# Side-chain replacements in a minibinder against a Siphonobacter DUF4907 domain-containing protein

Target sequence: MFRKRWVWFLFIIGLVAVSFYFWKSRSSSYEVSVFKTDIGWGYQISNQGKPYIRQPMIPGIDGEKGFKDAEQAEAAGKLVLHKIENQEFPPSLTVEELKELGVEIP

Starting binder sequence: MKLRKYLVTKVRLRKKSEDGNDKYMYLQGYKALKGNEYKIYLIGDEIEIYNFKSEKAYSKKFKKLLDKFASDDNYEVEFIDPKEEEEEEEDQ

Modelled complex:
């Protein structure tokens, strides 16, 4: 059965192609990360490893003040991510939502 | 005085430049807290204004614009002032 090697190659190529296709399909998924600046903590939403939204400060307040710590920044970023995943655009956070997350508002 | 409250999202779109003179554009979404008024401003060299009567249409267009710039490697997307704001409701 000399065709068995060619069938196996096609099967492997097919698996690679399907895996790559699913990887590209999943690449519309968003991820949260946090970072520190001189004014405090911020969050970043990435899509397929590319920066999508970068927020270095607490949104919706007067002045330029970052989150107190990484935990608060991550909580805010995760809520933004949740809104993005539910097609809620703009994925804005209100001061009230931030307070409900336990974010300290200066 | 007649003020209408909006949930305002302001997004700064930073276009990177090789000579270090970055250009900025602004994508701003206004969602009235009462009623069915939604506006999107895309502010750069020119101002584009989109009006909507439905939250679904507003959300879809905002996402389309945000995705357009976020997928462009020449732009960085940053939220700078998403908060509730008051705007005068009518000219008259």

All structures and binding outcomes here are computed predictions, not measurements.

## Trial 1: Thr9→Asn, Leu66→Ala, Val77→Glu

Q: Does this variant outperform the starting design in predicted binding?

A: No, it underperforms, and the start remains the incumbent, or best design so far. There, binder Thr9 hydrogen-bonds to target Ser92, Leu66 rests against target Tyr52 and Phe89, and Val77 pairs its backbone with target Arg54. The variant cannot be placed reliably, so lost nonpolar packing is only a plausible cause.

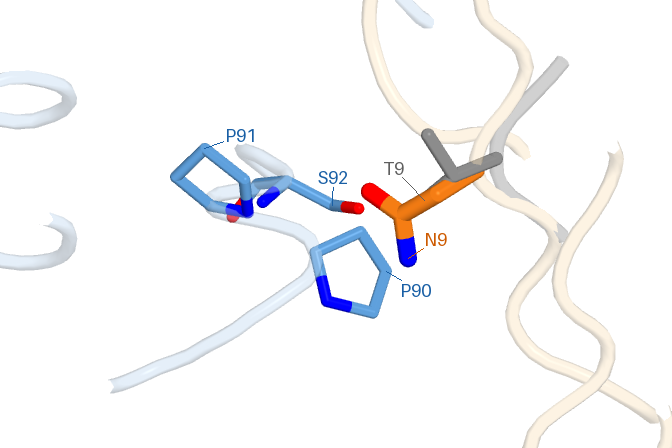
Thr9→Asn overlaid on the incumbent's pose, with the old side chain gray, the new one orange and target Pro90, Pro91 and Ser92 blue. Throughout, dashed lines are the polar contacts of just the one model drawn; the discussion ignores those that don't recur across predictions.

## Trial 2: Phe62→Ile, Asp67→Val, Phe79→Thr, Pro82→Ser

Q: How would these replacements change engagement with the target?

A: Predicted engagement is about the same, so the incumbent stays. Binder Ile62 keeps target Pro90 but loses Phe89, and Val67 gives up a hydrogen bond to target Tyr52. Binder Thr79 trades packing on target Ile53 and Pro91 for Gln55 through Met57. New hydrogen bonds, including Thr79's backbone to target Arg54 and Ser82 to target Ser92, may offset the losses.

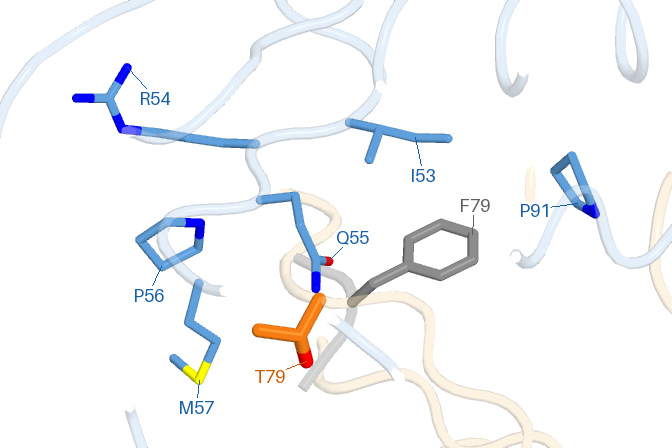
Phe79→Thr beside target Ile53 through Met57 and Pro91.

## Trial 3: Asp67→Val, Glu78→Arg, Glu84→Lys

Q: Is this variant likely to gain or lose affinity?

A: It is predicted to lose affinity. In the incumbent, Asp67 hydrogen-bonds to target Tyr52, Glu78 lies against target Pro56, and Glu84 has no stable partner. Swapping three acids for a valine and two bases may be unfavorable near target Arg54, although the new pose is uncertain.

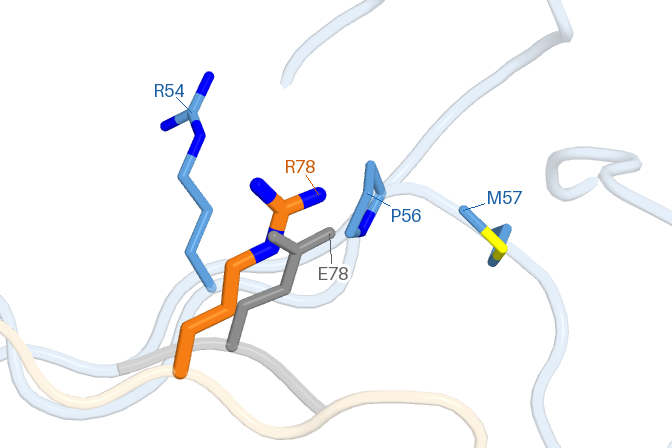
Glu78→Arg with target Arg54, Pro56 and Met57.

## Trial 4: Phe62→Ala

Q: What consequence does Phe62→Ala have for binding?

A: Predicted binding becomes far stronger, making this the incumbent. On the binder's helix, alanine still touches target Phe89 and Pro90. Binder Leu66 moves from target Tyr52 to Pro90, while binder Thr9 and Val77 gain packing on target Ser92 and Ile53, respectively. In this background, removing the ring may let neighboring residues settle closer.

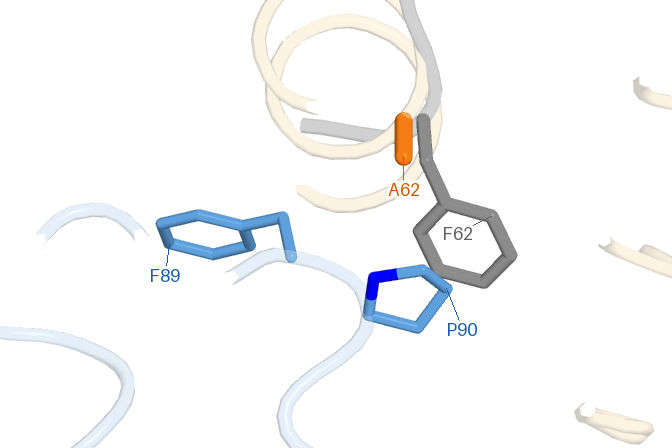
Phe62→Ala with target Phe89 and Pro90.

## Trial 5: Lys83→Glu

Q: Is the binder's Lys83→Glu replacement worth pursuing?

A: No, modelled binding is far worse. In the incumbent, this lysine sits near the target's own Lys83, but forms a salt bridge with target Glu88 and contacts target Leu93 and Thr94. Glutamate would plausibly turn that bridge into repulsion, though no dependable pose confirms it.

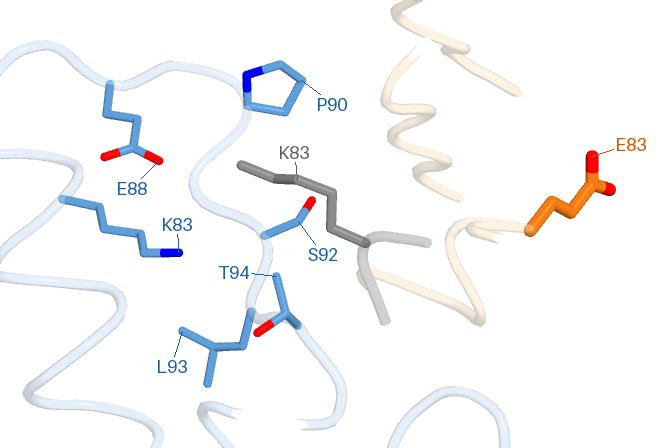
Lys83→Glu overlaid on the incumbent's pose, near target Lys83, Glu88, Leu93 and Thr94.

## Trial 6: Ala70→Ser, Glu76→Asp, Phe79→Tyr, Ile80→Pro

Q: Is this variant predicted to bind more strongly?

A: No, it appears far weaker, with no clear placement. Binder Ile80 shares a backbone hydrogen bond with target Gly60, which proline, rigid and lacking an amide hydrogen, could disrupt. The other replacements alter residues packed against target Tyr52, Arg54 and Ile53, so blame cannot be assigned.

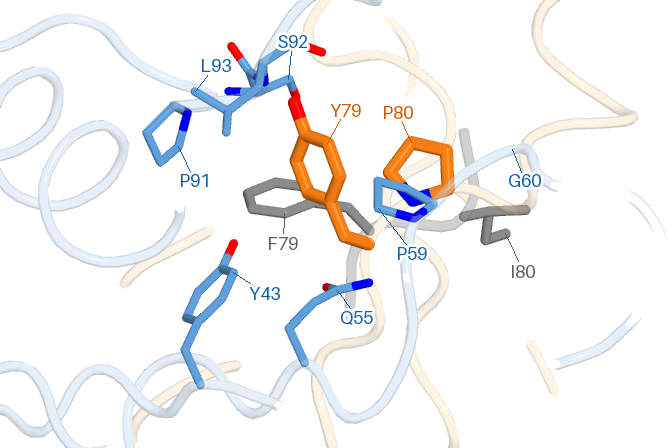
Phe79→Tyr and Ile80→Pro overlaid on the incumbent's pose, near target Gln55, Gly60, Pro91 and Ser92.

## Trial 7: Lys63→Arg, Asp73→Gly, Glu78→Lys, Phe79→Tyr

Q: Is it fair to say this variant outperforms the incumbent?

A: No, it is predicted to underperform by a wide margin. Glycine cannot keep binder Asp73's salt bridge to target Lys50, Glu78→Lys reverses a charge beside target Pro56, and Tyr79 adds a hydroxyl where phenylalanine meets nonpolar target Ile53 and Pro91. With the pose unresolved, any replacement could contribute.

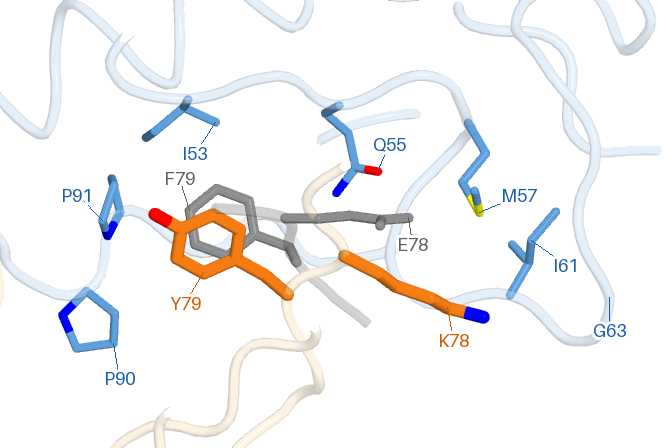
Phe79→Tyr and Glu78→Lys with target Ile53, Gln55, Met57 and Pro91.

## Trial 8: Thr9→Ser, Lys63→Arg, Phe79→Tyr

Q: How would these replacements alter engagement?

A: They greatly weaken predicted engagement and leave the pose uncertain. Binder Thr9 loses a methyl group beside target Pro90, and Lys63 becomes bulkier against target Phe89. Phe79→Tyr again accompanies a large loss, suggesting that its hydroxyl fits poorly, although it is not tested alone.

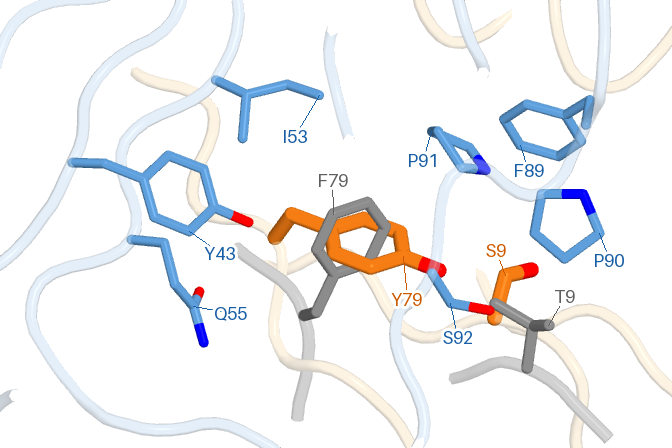
Phe79→Tyr and Thr9→Ser with target Ile53, Gln55 and Phe89 through Ser92.

## Trial 9: Ala70→Ile

Q: Should Ala70→Ile gain or lose affinity?

A: A large loss is expected. Ala70, on the binder's helix, sits against target Tyr52. No trustworthy pose emerges, but the likely explanation is that a space suited to a methyl group cannot hold a larger, branched side chain.

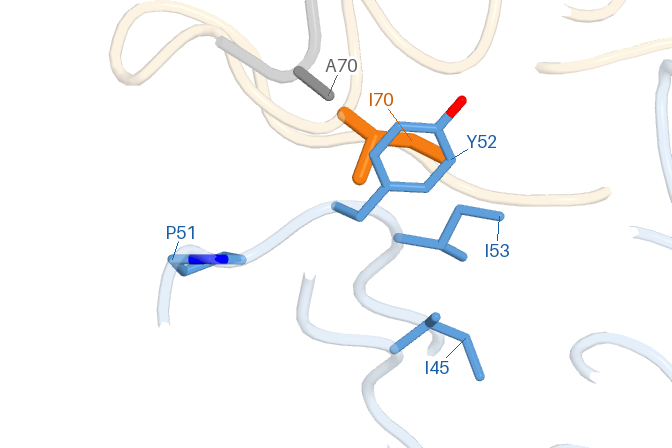
Ala70→Ile overlaid on the incumbent's pose, near target Ile45, Pro51, Tyr52 and Ile53.

## Trial 10: Glu76→Tyr, Val77→Ile, Pro82→Leu

Q: What do these replacements do to binding?

A: Computed binding becomes stronger, and all three carry forward. Along the binder's fifth strand, Tyr76 reaches target Pro51 as well as Arg54, and Ile77 adds packing and a backbone hydrogen bond with target Tyr52. Binder Leu82 covers target Ser92 through Thr94, where proline met target Pro59, Thr94 and Val95. Target Lys50 switches partners from binder Asp73 to Asn74. Longer strand pairing and broader packing may explain the shared gain.

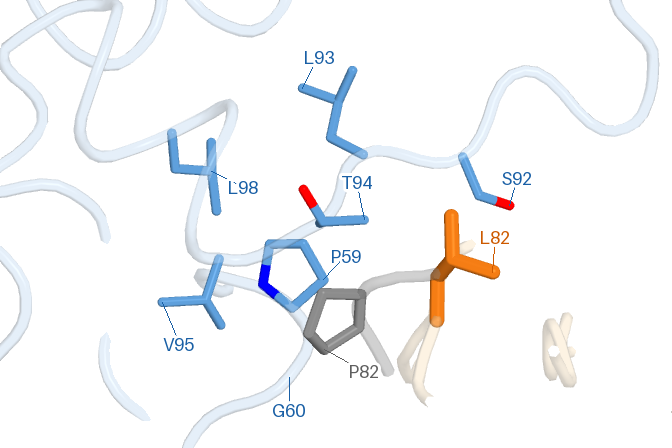
Pro82→Leu with target Pro59 and Ser92 through Val95.

## Trial 11: Asn74→Trp

Q: Is Asn74→Trp worth pursuing for binding?

A: No, it is predicted to bind far worse. Asn74, in a binder loop, hydrogen-bonds to target Lys50. Tryptophan is much larger and lacks asparagine's acceptor oxygen; either difference could matter, as the variant has no reliable pose.

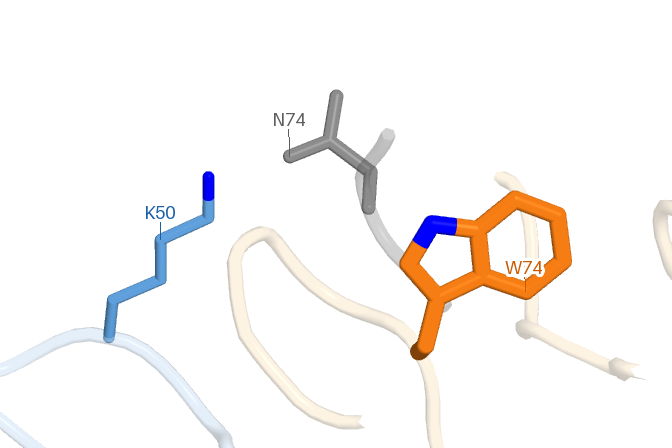
Asn74→Trp overlaid on the incumbent's pose, near target Lys50.

## Trial 12: Arg4→Lys, Ser71→Ala, Ile77→Val, Asp81→Gly

Q: Is stronger binding predicted for this variant?

A: No, it appears weaker. Binder Val77 loses isoleucine's packing and backbone bond with target Tyr52, and Tyr76 loses target Pro51, suggesting that the paired strands fray. The other sites change little: binder position 4 has no lasting contact, 71 keeps its backbone bond to target Lys50, and 81 only grazes the target.

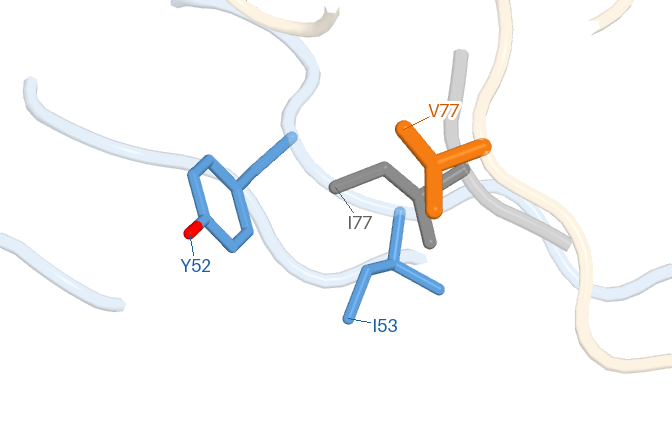
Ile77→Val with target Tyr52 and Ile53.

## Trial 13: Leu66→Ile, Asn74→Phe, Phe79→Tyr, Ile80→Val

Q: Does this variant outperform the incumbent?

A: No, its predicted binding falls far short. The binder shifts, with position 66 moving from target Pro90 to Tyr52. Binder Phe74 loses the bond to target Lys50, Val80 loses the backbone bond to target Gly60, and Tyr79 merely brushes that glycine, abandoning target Ile53, Gln55, Pro91 and Ser92. Several anchors seem to fail together.

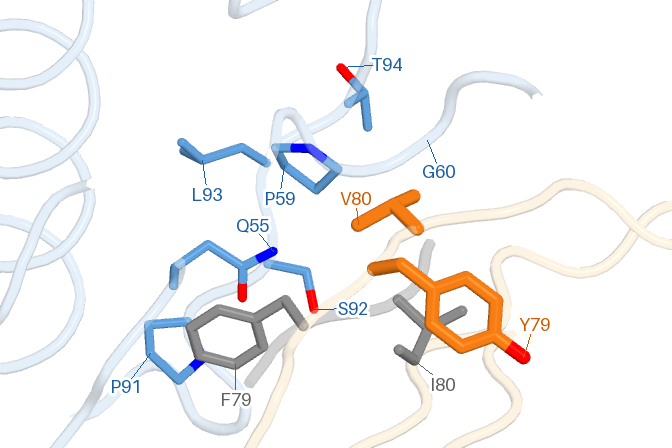
Phe79→Tyr and Ile80→Val with target Gln55, Gly60 and Pro91 through Thr94.

## Trial 14: Glu37→Ser, Ala62→Phe, Leu82→Ser, Glu87→Ile

Q: How would this combination change engagement?

A: It strengthens modelled engagement and becomes the incumbent. Binder Ser82 exchanges leucine's packing for a hydrogen bond to target Ser92, while binder positions 37 and 87 make no consistent contact. The restored Phe62 touches target Phe89 and Pro90, as alanine did. The contacts do not explain why a gain accompanies the reversal of trial 4; the other replacements or the changed background may compensate.

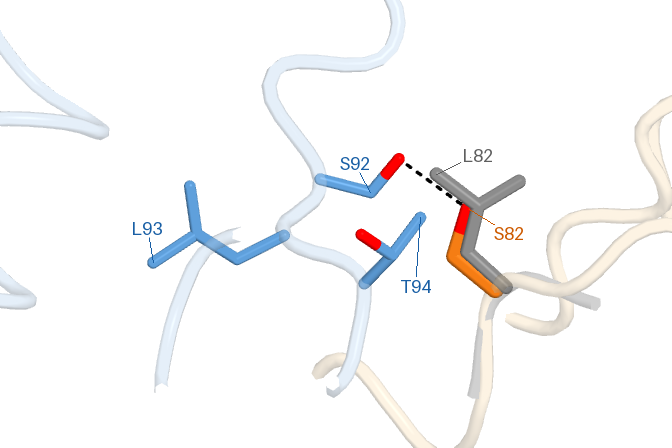
Leu82→Ser with target Ser92, Leu93 and Thr94.

## Trial 15: Asn74→Glu, Tyr76→Trp, Ile77→Met

Q: Is affinity likely to rise or fall?

A: Probably neither; predicted affinity holds, and the incumbent stays. Binder Trp76 and Met77 preserve the contacts with target Pro51 through Arg54, consistent with their aromatic and nonpolar character. Binder positions 71 and 74 lose their hydrogen bonds to target Lys50, which suggests those bonds are dispensable here.

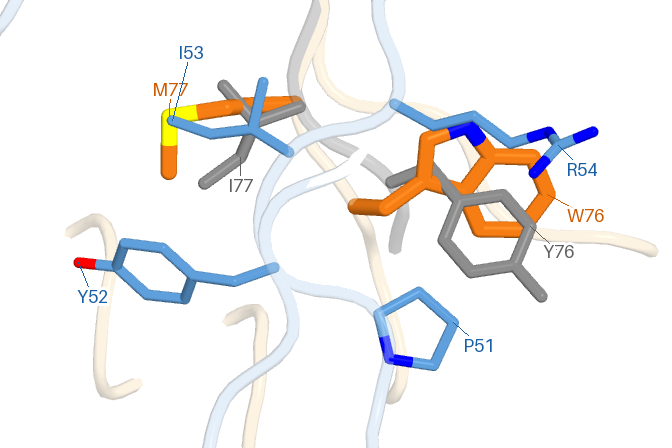
Ile77→Met and Tyr76→Trp with target Pro51 through Arg54.

## Trial 16: Glu78→Val

Q: What consequence does Glu78→Val have?

A: Predicted binding becomes far weaker. Glutamate lies against target Pro56, whereas valine only skims target Pro56 and Arg54. Neighboring binder Ile77 also loses its backbone bond to target Tyr52. Valine may lack the reach or charge that suits this site.

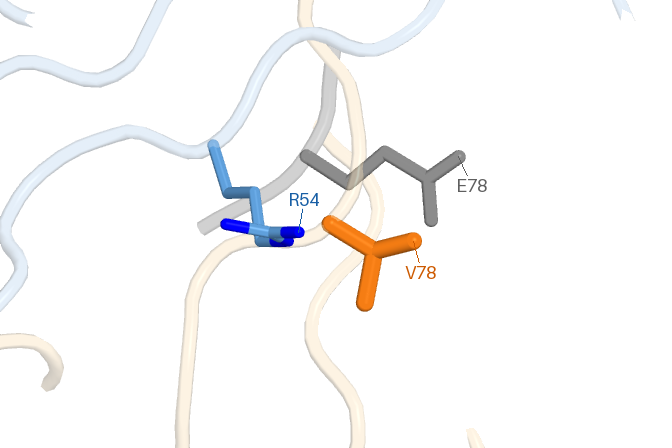
Glu78→Val near target Arg54, with the incumbent overlaid on the new pose.

## Trial 17: Glu78→His

Q: Is Glu78→His worth pursuing?

A: No, computed binding is far worse. Histidine contacts target Met57 instead of Pro56, and, as with valine, target Lys50 switches from binder Asn74 to Asp73. Every replacement tried at binder position 78 removes a negative charge and accompanies a loss, suggesting a preference for glutamate, though it shows no salt bridge.

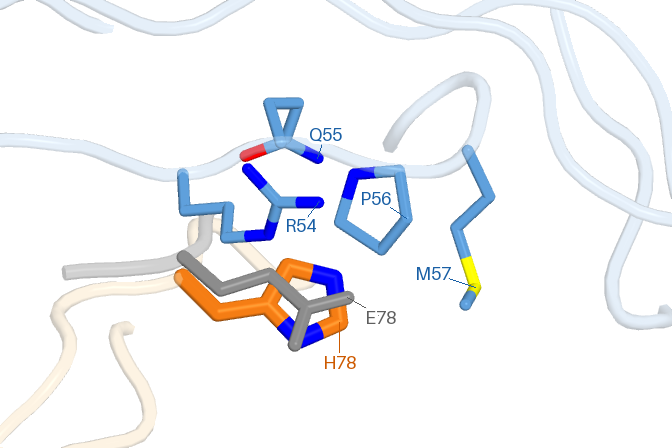
Glu78→His with target Arg54 through Met57.

## What the predictions favor

The best design comes from trial 14 and is predicted to bind far better than the start. Its net replacements are Glu37→Ser, Glu76→Tyr, Val77→Ile, Pro82→Ser and Glu87→Ile.

Final binder sequence: MKLRKYLVTKVRLRKKSEDGNDKYMYLQGYKALKGNSYKIYLIGDEIEIYNFKSEKAYSKKFKKLLDKFASDDNYYIEFIDSKEEEIEEEDQ

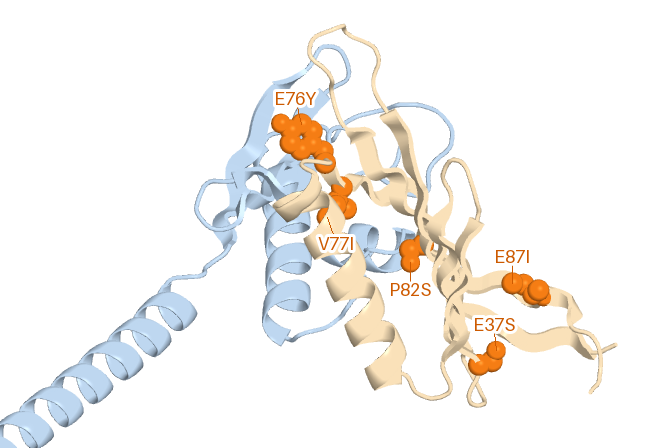
The final complex, with the target pale blue, the binder pale orange and side chains that differ from the start as orange spheres.

The predictions favor a binder strand whose backbone bonds to target Tyr52, Arg54, Gln55 and Gly60. Along it, they prefer an aromatic residue at 76, isoleucine or methionine at 77, glutamate at 78 and phenylalanine at 79, although threonine at 79 is tolerated in one combination. Binder Ser82 and Thr9 supply hydrogen bonds to target Ser92.

On the binder's helix, they favor nonpolar packing from positions 58, 62, 63 and 66 against target Phe89 and Pro90, with alanine or phenylalanine at 62 depending on context, and a small Ala70 against target Tyr52.

The clearest things to avoid, each predicted to be costly alone, are isoleucine at binder position 70, tryptophan at 74, valine or histidine at 78 and glutamate at 83. Tyrosine at 79 is also suspect, since every combination containing it is predicted to bind far worse.